User: Which surface does this minibinder cover on its target, a bacterial four helix bundle protein?

Target: MKYKIEEETNCLVEEATDDLRERTTQFALRIIKLYGSLPKSTEAQVIGKQILRSGTSVGANYRENRRARSNSEFIAKLGICLQELDETSYWLELLVEAEIVPSKKLENLQDETNQLLAIFTTISKKAKGLKK

Starting binder: SYAAYLRILDRMADIIEAAFRELIARGGRSSRDYRRLYRRLRRRFRRRYGAPFLHRFRVLFRFFLSRRSQ

In silico complex, binder last:
Amino acid sequence: MKYKIEEETNCLVEEATDDLRERTTQFALRIIKLYGSLPKSTEAQVIGKQILRSGTSVGANYRENRRARSNSEFIAKLGICLQELDETSYWLELLVEAEIVPSKKLENLQDETNQLLAIFTTISKKAKGLKK
Amino acid sequence: SYAAYLRILDRMADIIEAAFRELIARGGRSSRDYRRLYRRLRRRFRRRYGAPFLHRFRVLFRFFLSRRSQ
């Protein structure tokens, strides 16, 4: 009897790119651009460094999340992504409320932050609802 | 807004989850079964929410696909 290794071509959803990996990378690049455009005042620089760390950490933690070996680990690492997004959202709000950056200039980045928050929250909710 | 996005994504995720449970309950396991489900749901969500939400649909579908045996 000949043994055949049948490779099922599982192309159900195209594997051209990880949509969230790329999207969180682009988010980080927009955060870096924002930091570079901030005033040199102490308050802008202190808040900006917080945003730079938290905003770029979203994608880094997402990459770790993709390597999770259990549902528990997946949920925990996704929670870190959510924490970094919440922190980024707060710092962006502070830049606007302290009148360091005009609200109009940050609208699109705040919207993207909200979209990512919603995506990761929905995935986390569903992961928590899966039976063991 | 976050709340508006969350409402839509929660609904999409519920529909996808229910569809996966139904397919699995009927014994669906082949790549063909899941490709057919993907195309059907994609048309539904494109019609209801428009093309901008197809990225979010793909993300959610892939999540459930990766977890279909859990």

Reply: It covers a mostly helical face formed by both ends of the target chain. Binder helix 1 lies along target Asp111 to Lys126, while helix 3 spans from target Leu12, Asp19 and Arg23 across to Phe74, Ile123 and Leu130. Every structure and binding outcome here is computed, not measured. Each design is compared with the template, meaning the best binder so far, and swaps always name binder residues.

User: Would Arg62Ala be worth keeping for binding purposes?

Reply: Yes, predicted binding improves with it. Arg62, on binder helix 3, hydrogen bonds to the backbone of target Thr17, whereas alanine only grazes target Val13 and Ala16. Binder Leu65 also gains contact with target Thr9, so removing the long side chain may let the helix settle better. Ala62 joins the template.

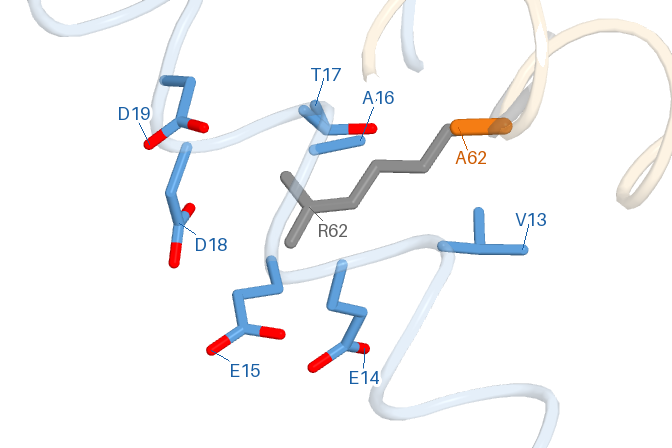
Arg62Ala near target Val13, Ala16 and Thr17, with the old side chain gray, the new one orange and target residues blue. In every panel, a dashed line is a polar contact in that particular model; the text follows the consensus of the predictions, so the two can differ.

User: What's the effect of His55Arg with Arg68Phe?

Reply: Neutral, as predicted binding goes. On helix 3, His55 touches target Asp19 and Leu20 and hydrogen bonds to Arg23; arginine concentrates on Asp19, forming a salt bridge. Binder loop position 68 trades a faint contact with target Thr9 for one with Leu130. Gains and losses may cancel, and the template stays.

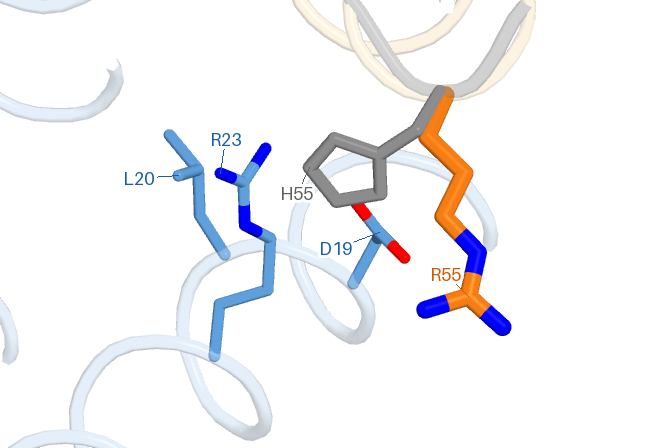
His55Arg beside target Asp19, Leu20 and Arg23.

User: What is the expected outcome of Arg68Phe alone?

Reply: Probably unchanged binding. Neither side chain does more than brush the target, although binder Phe64 gains contact with target Leu130. This suggests that His55Arg is also roughly neutral on this template. The swap is not kept.

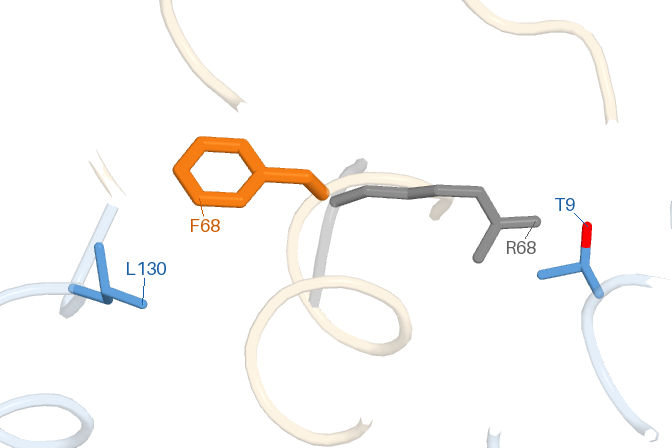
Arg68Phe with target Thr9 and Leu130.

User: Does Tyr2Phe with Ser31Asn improve complementarity at the interface?

Reply: No, modelled binding is about the same. On helix 1, phenylalanine keeps tyrosine's packing against target Asn114, Leu117 and Ala118 but lacks the hydroxyl to bond with Thr121. On helix 2, position 31 exchanges contact with target Ile5 for a hydrogen bond to Glu8. Neither swap is carried forward.

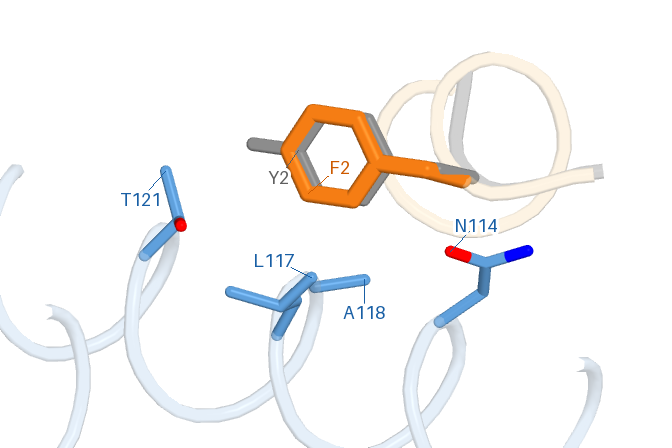
Tyr2Phe among target Asn114, Leu117, Ala118 and Thr121.

User: Tell me plainly whether Val59Tyr helps or harms binding.

Reply: It helps, in the prediction. Valine on helix 3 rests only against target Leu20. Tyrosine keeps that contact, reaches target Ile119, and hydrogen bonds to Asp19 and Arg23, while binder His55 shifts its hydrogen bond from target Arg23 to Asp19. A ring with a polar tip seems to suit this hydrophobic patch with its charged rim. Tyr59 enters the template.

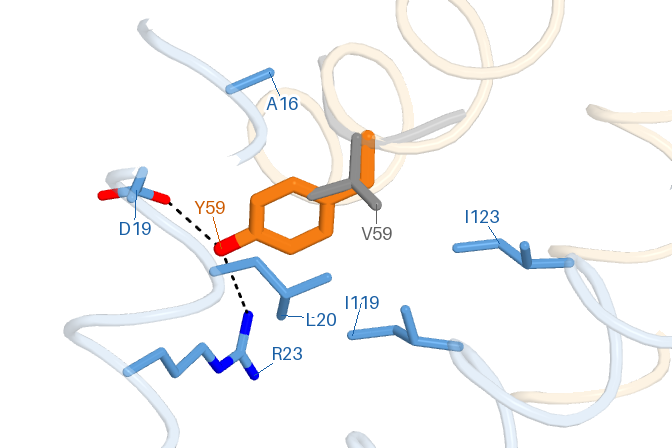
Val59Tyr with target Asp19, Leu20, Arg23 and Ile119.

User: Is Phe64Ala an improvement or a regression over the template?

Reply: A large regression in predicted binding. Phe64 on helix 3 lies against target Lys126, whose long hydrocarbon stem can support a ring. Alanine makes no lasting contact, and binder Phe63 loses target Leu130, so the ring probably braces its neighbour too. The template keeps Phe64.

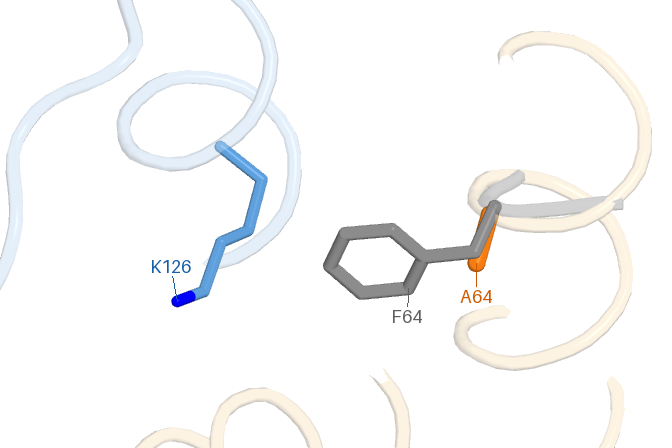
Phe64Ala beside target Lys126.

User: If Tyr2Gln were adopted, would it be worth keeping?

Reply: No, computed binding declines with it. Glutamine still meets target Asn114 and Leu117 but gives up Ala118 and the hydrogen bond to Thr121. The design with phenylalanine here also lacks that bond yet holds level, so lost ring packing is the likelier cause. Binder Tyr2 stays.

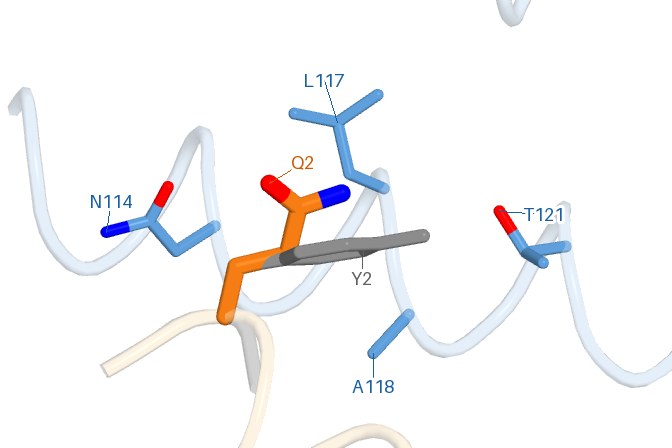
Tyr2Gln among target Asn114, Leu117, Ala118 and Thr121.

User: What's the effect of Tyr59Gly with Ala62Ser?

Reply: Negative, and strongly so in the prediction. This design has no reliable placement on the target, so its contacts cannot be read. Glycine removes the ring that bridges target Leu20 and Ile119 and may loosen helix 3, while serine adds polarity near target Leu12 and Ala16. Their shares are unknown, and both are dropped.

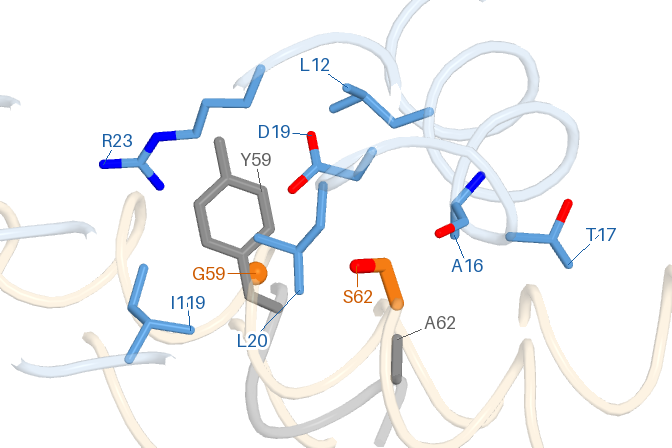
Tyr59Gly and Ala62Ser with target Leu12, Ala16, Asp19, Leu20 and Ile119.

User: What binding outcome is expected from Ser31Asp?

Reply: Probably no real change. Serine on helix 2 already touches target Ile5 and hydrogen bonds to Thr9. Aspartate keeps both and adds a bond to the backbone of target Glu6. Extra polar contacts may earn little where water competes for them. The template is unchanged.

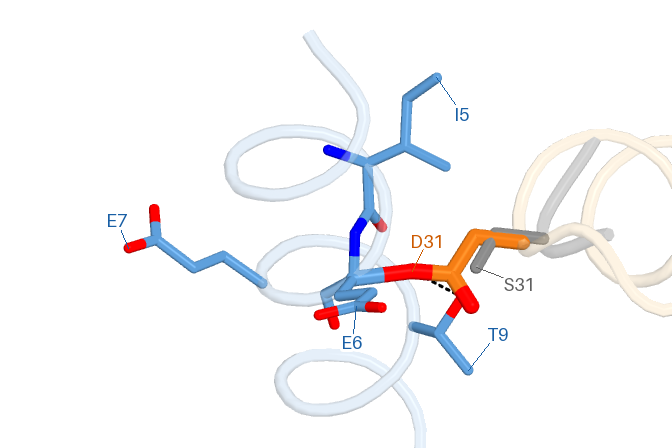
Ser31Asp near target Ile5, Glu6 and Thr9.

User: Does Leu6Arg with Leu65Val make the interface more complementary?

Reply: No, predicted binding worsens. Arginine on helix 1 retains leucine's contacts with target Ala118 and Thr121 but brings a positive charge near Lys125. Valine on helix 3 keeps target Val13 and loses Thr9 and Leu12. Repulsion, reduced packing or both could be responsible, and both leucines remain.

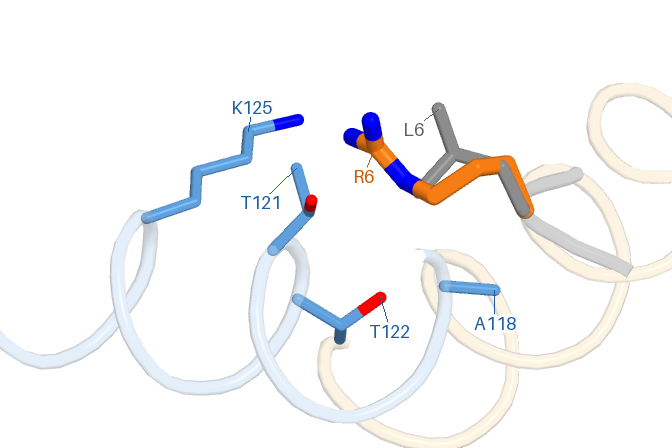
Leu6Arg with target Ala118, Thr121 and Lys125.

User: Plainly, does Arg67Pro help or harm?

Reply: It harms modelled binding greatly. Arg67, at the end of binder helix 3, hydrogen bonds to target Asn71 and leans on Leu130; proline touches target Glu6 instead. Contacts rearrange far away too, with binder Asp10 losing its bond to target Thr122. Proline lacks a backbone amide hydrogen and may distort the helix as well as removing an anchor. It is not kept.

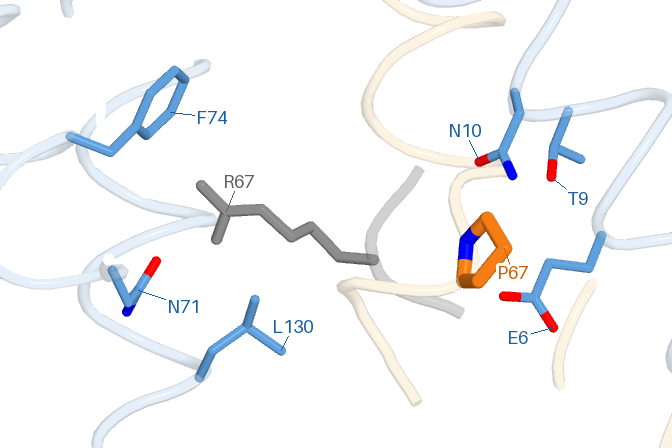
Arg67Pro with target Glu6, Asn71 and Leu130.

User: Is the design with Tyr2Arg and Arg67Phe an improvement or a regression?

Reply: A predicted regression. Binder Arg2 gains a salt bridge to target Asp86 and hydrogen bonds to Ser89 and Asn114, but loses Ala118 and Thr121. Binder Phe67 keeps target Leu130 but cannot bond to Asn71. The new polar links apparently fail to cover the losses, though neither swap is isolated. The template stands.

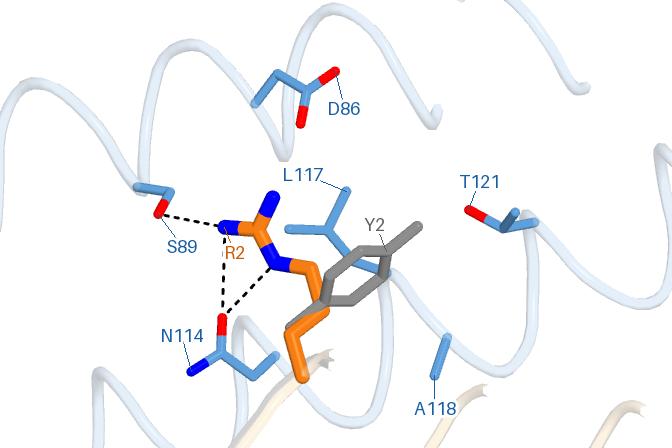
Tyr2Arg among target Asp86, Ser89, Asn114 and Thr121.

User: Would Leu65Phe be worth adopting for binding?

Reply: No, binding is expected to decline. Leucine on helix 3 fits against target Thr9, Leu12 and Val13, whereas phenylalanine merely skims Val13. Binder His55 and Tyr59 also lose their hydrogen bonds to target Asp19. The rigid ring probably fits poorly and nudges the helix, so leucine stays.

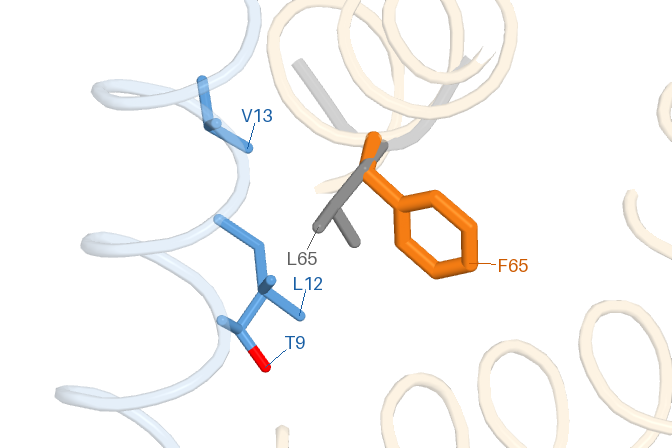
Leu65Phe beside target Thr9, Leu12 and Val13.

User: How does Asp10Met with His55Arg affect binding?

Reply: Positively, by prediction. On helix 1, Asp10 has a hydrogen bond to target Thr122 and a salt bridge to Lys125; methionine packs against both instead. Binder Arg55 replaces a hydrogen bond to target Asp19 with a salt bridge, though it sits against the like-charged Arg23. Methionine may help by covering the surface without burying a charge. His55Arg looks neutral in the earlier design, but that one lacks binder Tyr59, so the credit stays with the pair. Both join the template.

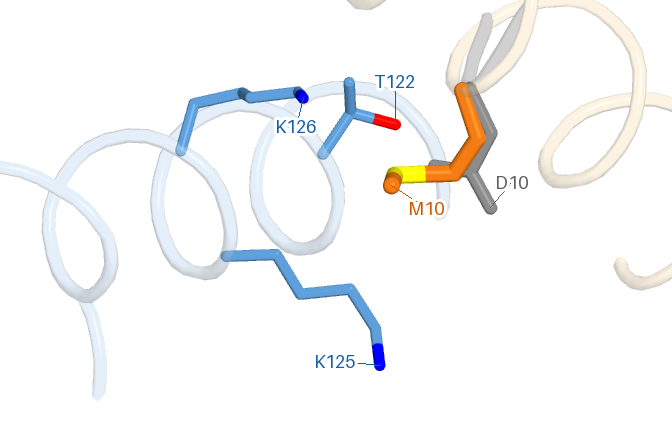
Asp10Met with target Thr122, Lys125 and Lys126.

User: What is the expected outcome of Tyr2Trp with Ala13Tyr?

Reply: Probably much diminished binding. Tryptophan keeps only target Ala118 from tyrosine's contacts. Further along helix 1, Ala13 touches target Lys126, and its replacement also reaches Thr122 and Ile123. The whole binder shifts, and its Tyr5 loses target Asp111 and Asn114. Added bulk at either position may lever the helix out of place. Neither swap is kept.

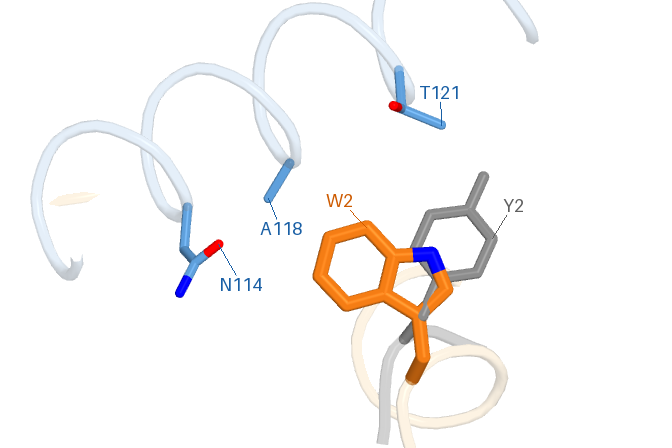
Tyr2Trp near target Asn114, Ala118 and Thr121, with the old binder laid onto the new pose.

User: Does Leu9Phe with Ala13Tyr improve the fit to the target?

Reply: No, computed binding worsens sharply. In the template, Leu9 nestles against target Ala118, Ile119 and Thr122, with binder Ala13 a turn along. With both enlarged, no trustworthy bound arrangement emerges. Crowding is plausible, but there are no new contacts to confirm it. The template stays.

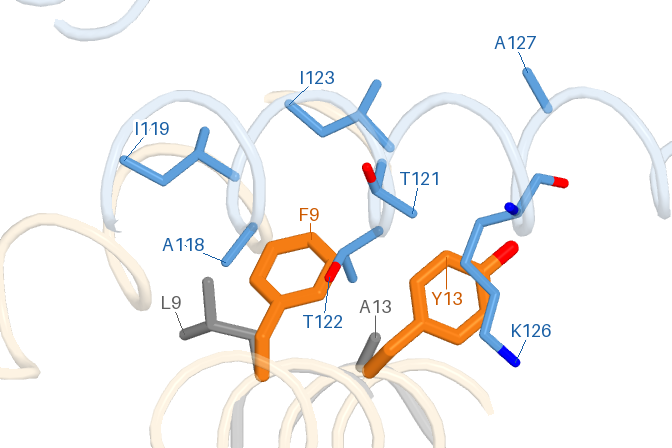
Leu9Phe and Ala13Tyr laid onto the earlier pose, with target Ala118, Ile119, Thr122 and Lys126.

User: Tell me plainly whether Tyr59Leu helps or harms.

Reply: It harms predicted binding badly. Leucine touches target Ala16 and Leu20 but gives up Arg23, Ile119 and the hydrogen bond to Asp19. As with valine, hydrophobicity alone seems insufficient without tyrosine's reach and hydroxyl. Binder Tyr59 remains.

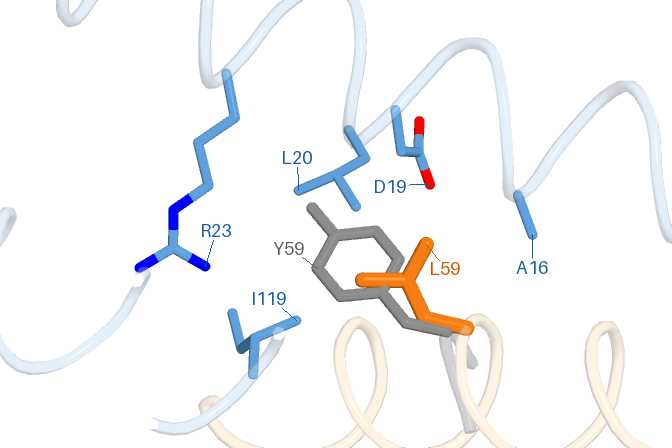
Tyr59Leu with target Ala16, Asp19, Leu20, Arg23 and Ile119.

User: Is Leu9His an improvement or a regression over the template?

Reply: A regression in modelled binding. Histidine meets the same target residues as leucine, Ala118, Ile119 and Thr122, so the contacts alone don't explain it. Burying a polar ring in this largely nonpolar spot may be costly. Leucine is retained.

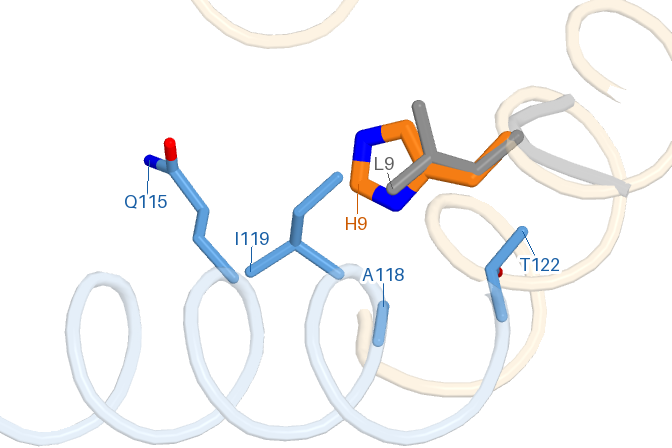
Leu9His among target Ala118, Ile119 and Thr122.

User: If Ala13Gln were adopted, would it be worth keeping?

Reply: No, predicted binding declines steeply. Alanine sits against target Lys126, while the glutamine design cannot be placed with any certainty. Both designs with tyrosine here also fare very poorly, suggesting room for only a small side chain. Alanine stays.

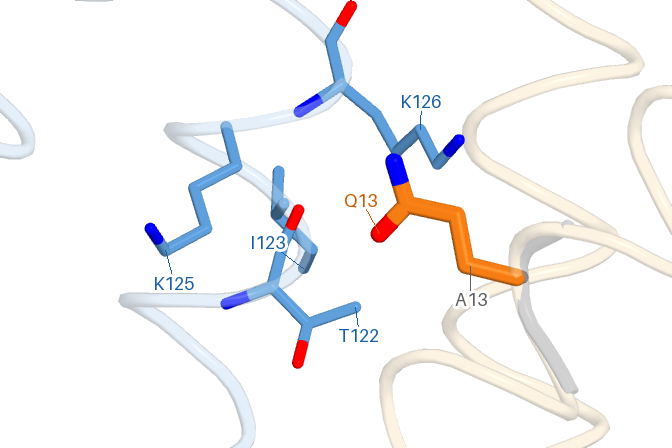
Ala13Gln laid onto the earlier pose, with target Thr122, Ile123, Lys125 and Lys126.

User: Which design ranks best overall?

Reply: The one carrying Asp10Met, His55Arg, Val59Tyr and Arg62Ala. Its predicted binding is far better than the starting binder's, and its interface is modelled with confidence.

Its sequence: SYAAYLRILMRMADIIEAAFRELIARGGRSSRDYRRLYRRLRRRFRRRYGAPFLRRFRYLFAFFLSRRSQ

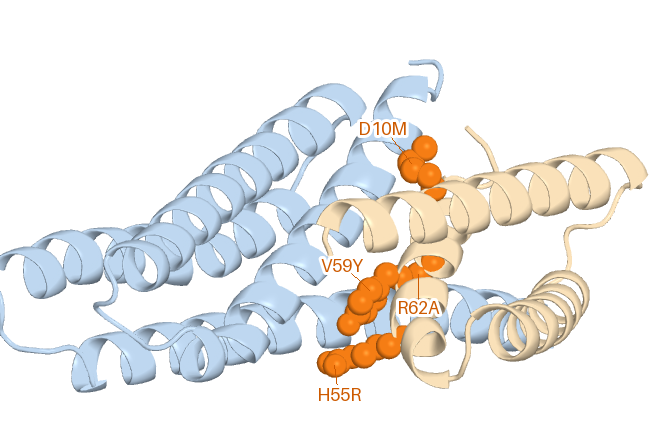
The final complex, with the target pale blue, the binder pale orange and side chains that differ from the start as orange spheres.

User: What does this target want from a binder?

Reply: On binder helix 1, the predictions favor close, mostly nonpolar packing along target Asn114 to Lys126: tyrosine or perhaps phenylalanine at 2, leucine at 9 and probably at 6, and alanine at 13. Methionine at 10 is favored together with arginine at 55. Binder Asp14 and Glu17 form salt bridges with target Lys126, though no swap tests them.

On helix 3, they favor tyrosine at 59 to link target Asp19, Leu20 and Ile119, alanine at 62, phenylalanine at 64 against target Lys126, leucine at 65, and arginine at 67 reaching target Asn71. Binder Phe63, also untested, covers target Phe74, Ile123 and Leu130. Elsewhere, binder positions 31 and 68 tolerate the swaps tried.

The predictions argue against bulk at 13, a polar ring at 9, an aromatic ring at 65, proline at 67, and removing the rings at 2, 59 or 64. A side chain that fits its space appears to matter more here than one that simply adds contacts.